Researcher: The target is a DUF3219 domain-containing protein from Bacillaceae: MKQNLFINDFKIEAEQIMHQFVEKDGRKVNKLTIDFIVSHEDYHDVTTLLYKNNFDVKVPDSNLSFQAKISNYATSITNLYEENSKGTFHLELQEM

The starting design is a 93-residue minibinder: DEERERIREEIEETKILLRILVKIYISLLKQLAKQSKDVSVEITKNPDGSLSIIISVPANSPSFKSVITLDSIFVRLKSILNKRIKKLEKKLQ

Co-folded model of the target and the binder:
Amino acid sequence: MKQNLFINDFKIEAEQIMHQFVEKDGRKVNKLTIDFIVSHEDYHDVTTLLYKNNFDVKVPDSNLSFQAKISNYATSITNLYEENSKGTFHLELQEM
Amino acid sequence: DEERERIREEIEETKILLRILVKIYISLLKQLAKQSKDVSVEITKNPDGSLSIIISVPANSPSFKSVITLDSIFVRLKSILNKRIKKLEKKLQ
């Protein structure tokens, strides 16, 4: 089921959002693992956005809003030589 | 005619640049993965013969920003070259 999230006010329709709490310095903090698809047309804007170190993350359907950093980044790009290639992004975001 | 032949030459030159871009991207990522064991690069041949690539890097890797930068540059340049080819092909119609 696709859900909307916003990273620095950039809207992303995620294929999957997994939310969990993890422990940091004795505190419970938010962690999101998200998967989303980006066409080659939008890929540049998304990768440029994710180059930043700090992110405002909002998930309206879950009433989540927090500051985060990326803990893990993975991508796959299908059909490298083809015009209609697209990227699948797997991001792990952890509350700062 | 001369205009159509010029357009066909531009398309071919741009396709050559696109193939060079992909080869450079793969080479740089493989070199980065050789220098940093935190970077994983996997190239897969799809059933239709096309190639796909999977890249993974943890955020605490010293190569983290380099991977993101390479991905951003590659996808941007690839999009520009593909759009140019498409625009030129429409002129031949």

How does it sit?

Modeller: Its second strand pairs, backbone to backbone, along target Y73 to L80. Its first helix covers target I77, L80 and Y81, while its second runs from target Y51 and Y73 past Y43 to E83. All structures and binding changes here come from computer prediction, not experiment.

Researcher: What does I55T do in the binder's pairing strand?

Modeller: Predicted affinity rises, making this the baseline. Both residues form a backbone hydrogen bond with target T75. Threonine keeps a strand-friendly branched shape and may suit that polar neighbour better, though no new contact explains the gain.

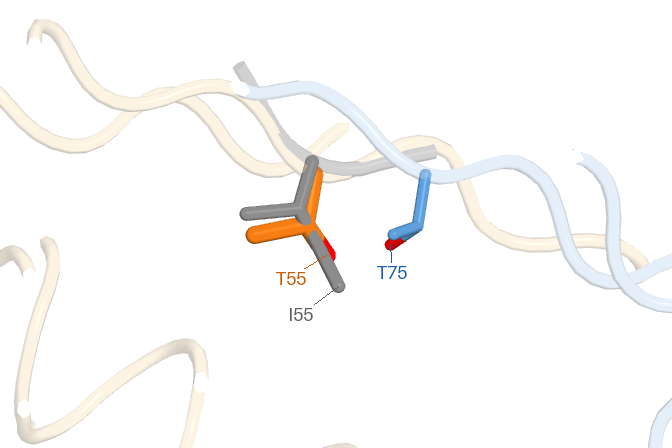
Binder I55T beside target T75, with the old side chain gray, the new one orange and target residues blue. Only one of the repeated predictions is pictured each time, with dashes for its possible hydrogen bonds; a bond that most other predictions lack is treated as absent in the text.

Researcher: And P58S/V75T/I85N?

Modeller: That variant ranks about level, so the baseline stays. Binder S58 only grazes target S71 and N72, as proline does, and N85 just reaches target E83. Threonine, shaped much like valine, keeps position 75 against target Y43.

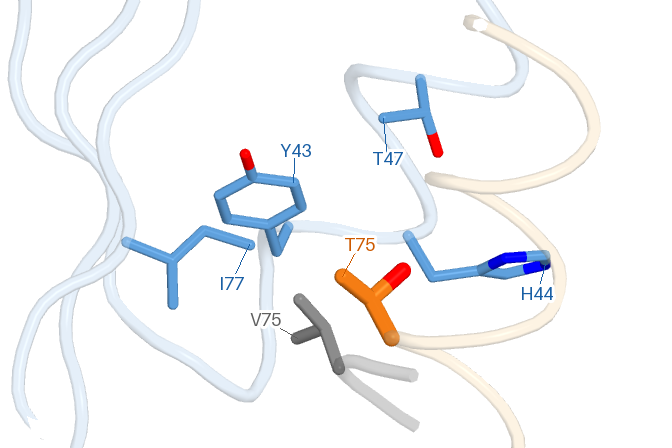
Binder V75T with target Y43, H44, T47 and I77.

Researcher: What about F64I/N82L in the second helix?

Modeller: It underperforms in silico. Binder F64 rests against target I70 and Y73, whereas isoleucine merely brushes I70. Position 82 meets target E83 either way, so losing the aromatic ring is the likelier cause, though neither substitution is isolated.

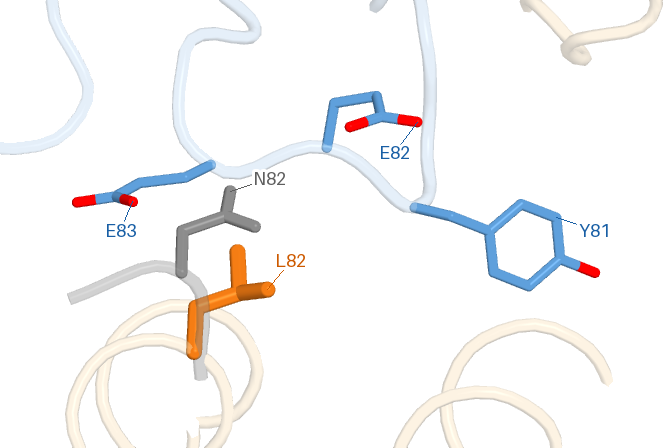
Binder N82L with target Y81, E82 and E83.

Researcher: Does I54V matter?

Modeller: Predicted affinity is essentially unchanged. Valine lies against target S76 as isoleucine does, so the extra carbon seems dispensable.

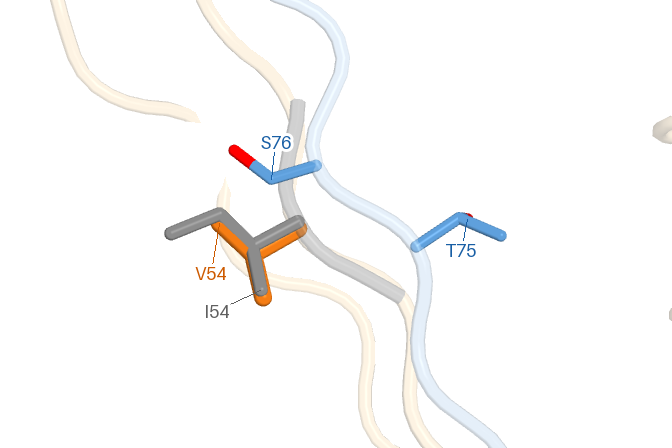
Binder I54V with target T75 and S76.

Researcher: And K15R in the first helix?

Modeller: The ranking hardly moves. The positive charge is retained, and neither side chain holds a stable contact with the target.

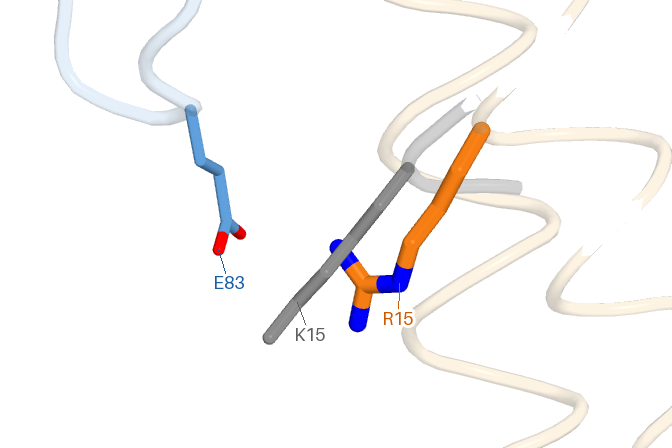
Binder K15R near target E83.

Researcher: How does N82T fare?

Modeller: It performs like the baseline in silico. One small polar residue replaces another against target E83, and a new hydrogen bond from binder S79 to target H40 brings no evident benefit.

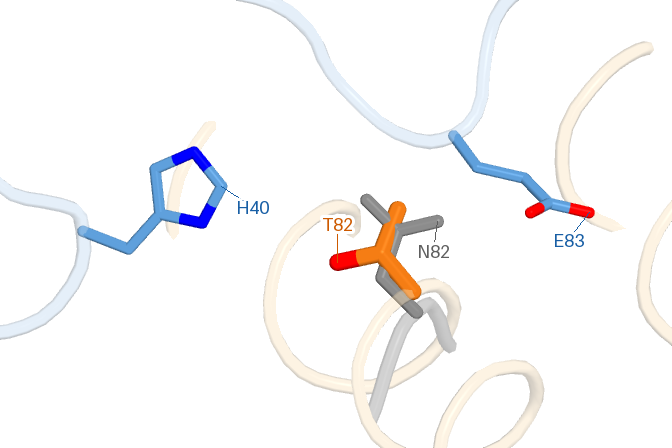
Binder N82T with target H40 and E83.

Researcher: What happens with K65R/V75G?

Modeller: Predicted affinity rises sharply, and this becomes the baseline. Lysine only skims target Y51, but arginine lies against it and hydrogen-bonds to its backbone. Glycine gives up valine's packing with target Y43, while binder K78 gains contacts with target H40 and E83, and binder S79 with target E41. Removing the side chain may let the helix settle closer, but either substitution could be responsible.

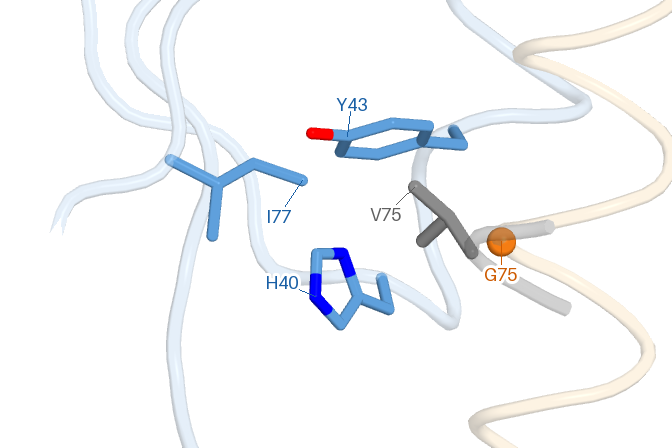
Binder V75G with target H40, Y43 and I77.

Researcher: And R19V/V57D/S79K?

Modeller: It ranks far lower, and the binder shifts on the target. Aspartate loses binder V57's backbone pairing and packing with target Y73, plausibly because it favors neither strands nor burial against a ring. Binder V19 largely lets go of target Y81, and K79 of target E41, so the blame may be shared.

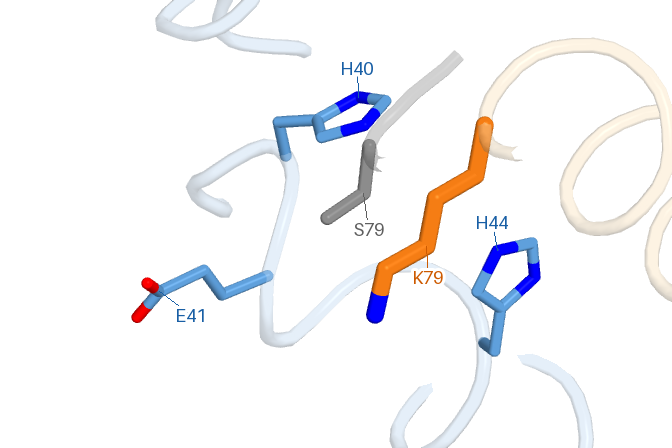
Binder S79K with target H40, E41 and H44.

Researcher: What does I54S do?

Modeller: It leaves predicted affinity about the same, and the baseline stands. Serine has only glancing contact with target T75 and S76, suggesting that isoleucine's packing against S76 contributes little.

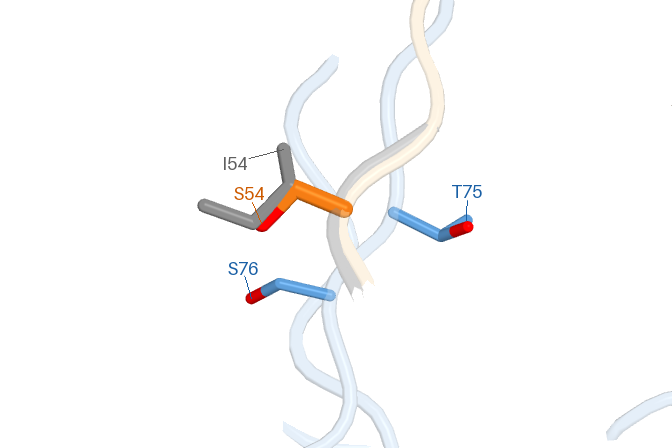
Binder I54S with target T75 and S76.

Researcher: How about K15Y/G75H/R76N?

Modeller: This is predicted to impair binding severely. Histidine fills the space beside target Y43 and I77, while binder D71 loses its packing with Y43, as though bulk pushes the helix away. Binder N76 also drops arginine's contact with target H44, which could matter too. Position 15 remains marginal to target E83.

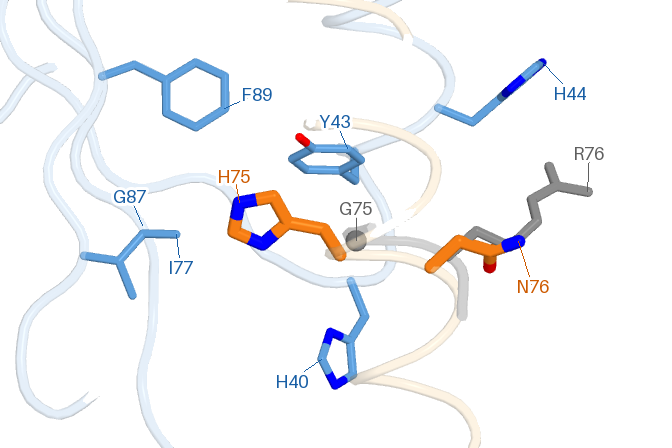
Binder G75H/R76N with target residues including H40, Y43, H44 and I77.

Researcher: And I54S/A59G/N82F?

Modeller: It outperforms in silico and becomes the baseline. Binder F82 spreads its ring across target E83 and N84, replacing asparagine's hydrogen bond to the E83 backbone with broader packing. Binder G59 keeps the backbone bond to target S71 but sheds alanine's packing with I70 and S71. Since I54S alone is neutral, the gain probably involves the other substitutions.

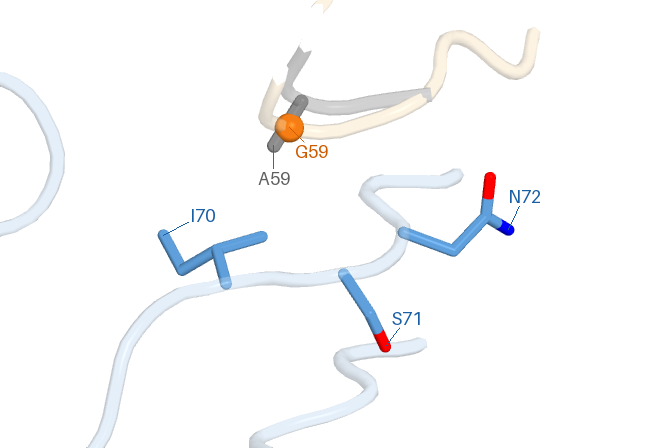
Binder A59G with target I70, S71 and N72.

Researcher: What does S56Y do in the pairing strand?

Modeller: It is expected to reduce affinity. Tyrosine keeps serine's contact with target A74 and adds packing and a hydrogen bond with target N72. However, the binder's second helix loses contacts with target Y43, L50 and Y51, so accommodating the ring may disturb the wider fit.

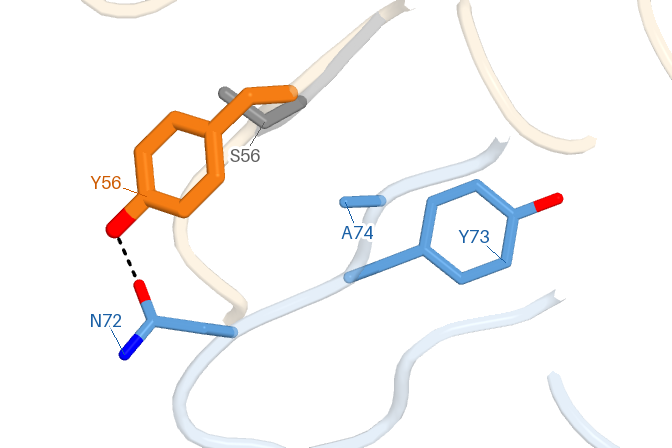
Binder S56Y with target N72, Y73 and A74.

Researcher: And F82Y?

Modeller: There is no appreciable change in rank, so phenylalanine stays. Tyrosine covers target E83 and N84 and also reaches H40, suggesting that either ring suits this spot.

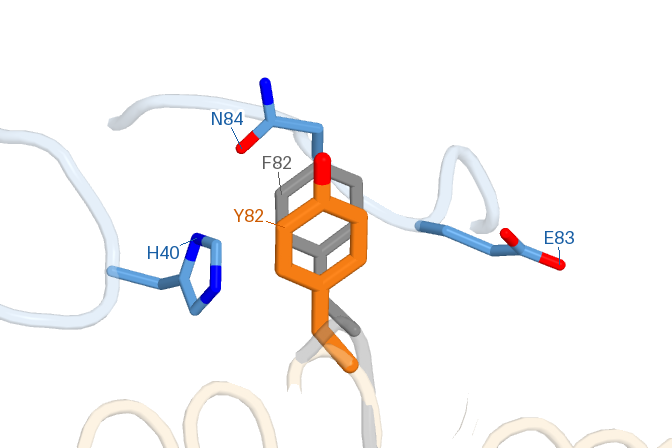
Binder F82Y with target H40, E83 and N84.

Researcher: What about K15M/N46Q/L51I?

Modeller: Predicted affinity falls. In this baseline, binder K15 forms a salt bridge with target E83, which uncharged methionine cannot make. Binder Q46 loses a faint contact with target T78 and N79, while I51 keeps the backbone pairing and adds packing with target L80 and Y81. The lost charge is a plausible but unproven cause.

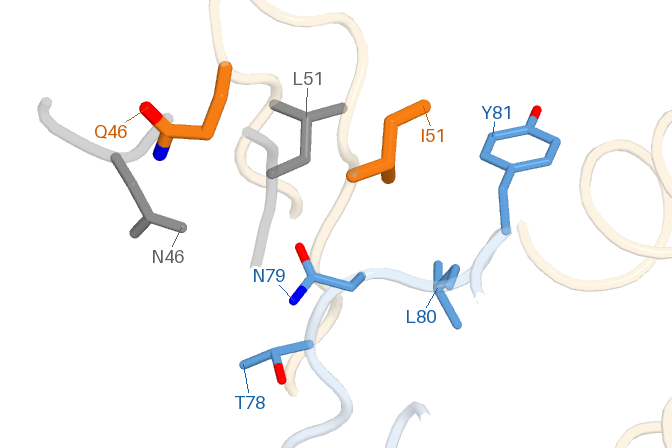
Binder L51I/N46Q with target T78, N79, L80 and Y81.

Researcher: How does S56L/K78L/E89K fare?

Modeller: It ranks lower. Binder K78 hydrogen-bonds to target H40, S85 and the E82 backbone, whereas leucine can only lean against H40. Binder L56 still meets target A74. Binder K89 turns a like-charge pairing with target E83 into a salt bridge, apparently too little to compensate.

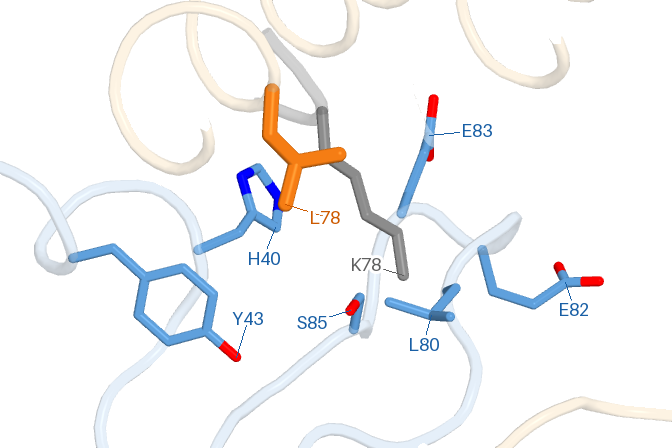
Binder K78L with target H40, Y43, L80, E82, E83 and S85.

Researcher: And T55S/F64E/K78L?

Modeller: That variant underperforms badly in silico. Binder K78's hydrogen bonds disappear again, and E64 puts a charge where phenylalanine covers target I70 and Y73, losing most of that contact. Binder S55 adds a hydrogen bond to target T75, but contacts at both ends of the second helix are weakened, which may explain the large drop.

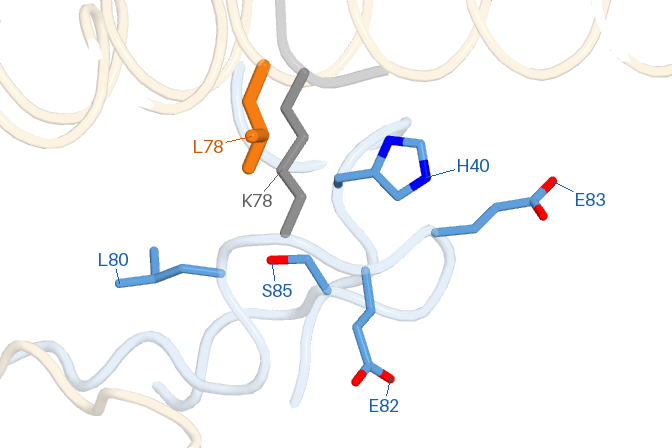
Binder K78L with target H40, L80, E82, E83 and S85.

Researcher: What happens with V57F/T69D?

Modeller: It is expected to reduce affinity greatly. Local contacts survive: binder F57 pairs and packs with target Y73, and D69 hydrogen-bonds to target Y51. Yet binder R65 loses its bonds to target Y51 and N53, and binder V67 leaves Y73. The larger ring or the new charge may displace the helix.

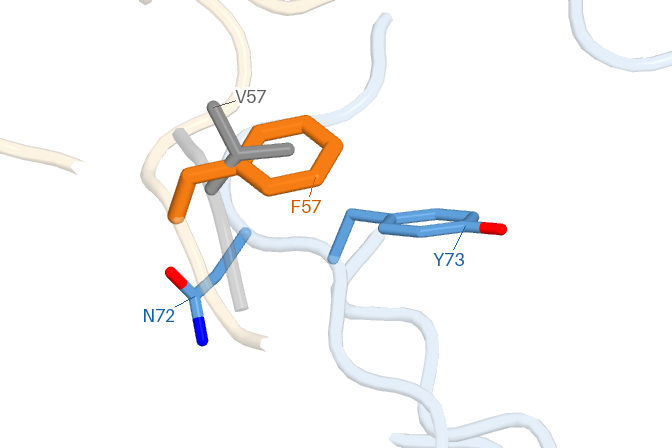
Binder V57F with target N72 and Y73.

Researcher: And Y25H/V57L/P58K?

Modeller: Predicted affinity falls steeply. Binder H25 loses tyrosine's light contact with target T75 and I77, and position 58 stays peripheral. Binder L57 retains its contacts with target Y73, but binder V67 again loses that ring, and binder R65 and T69 lose hydrogen bonds to target Y51. Position 57 may need valine's compact shape, though it never changes alone.

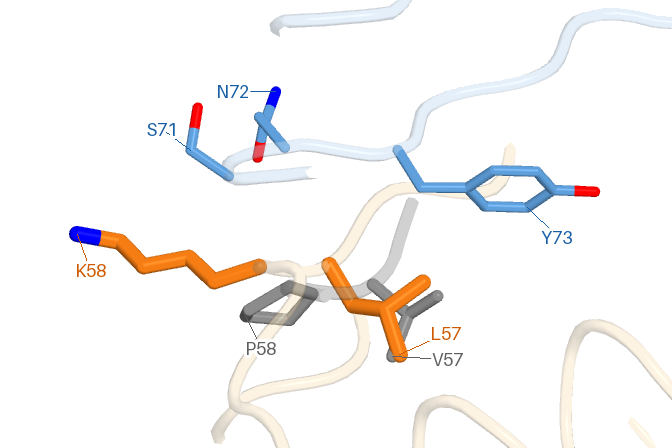
Binder V57L/P58K with target S71, N72 and Y73.

Researcher: Which design is best overall?

Modeller: The one carrying I54S/I55T/A59G/K65R/V75G/N82F, which ranks far above the start and has a confidently predicted interface: DEERERIREEIEETKILLRILVKIYISLLKQLAKQSKDVSVEITKNPDGSLSISTSVPGNSPSFRSVITLDSIFGRLKSILFKRIKKLEKKLQ

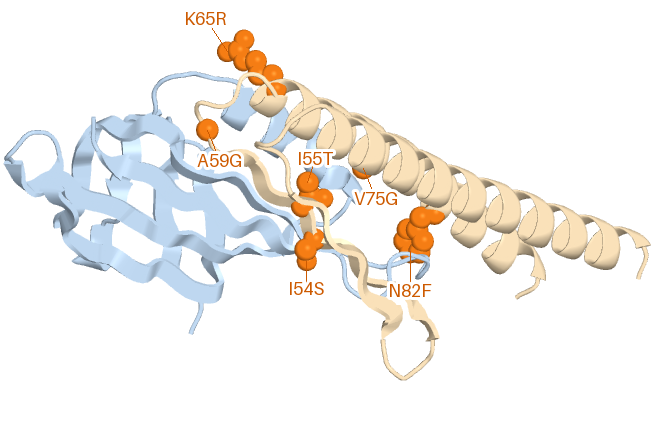
The final complex, with the target pale blue, the binder pale orange and side chains that differ from the start as orange spheres.

Researcher: What does this target want from a binder?

Modeller: The predictions favor a strand pairing along target S71 to L80, with threonine at binder position 55, a small residue at 56 and valine at 57. Position 54 is tolerant, and glycine fits at 59. Hydrophobic binder residues V22, I26, I53 and F74 cover the patch formed by target I77, L80 and Y81, while binder F64, V67 and I68 surround target Y73.

Along the binder's second helix, they favor arginine at 65 for target Y51 and N53, glycine at 75 opposite target Y43, lysine at 78 for target H40, E82 and S85, and an aromatic ring at 82 over target E83 and N84. A positive charge at binder position 15 complements target E83.

They argue against bulk at binder positions 56, 57 and 75, charge at 57 or 64, and losing the ring at 64 or the lysine at 78. Most of these preferences are inferred from combined substitutions. Even an added contact can accompany lower predicted affinity when the second helix loses its fit elsewhere.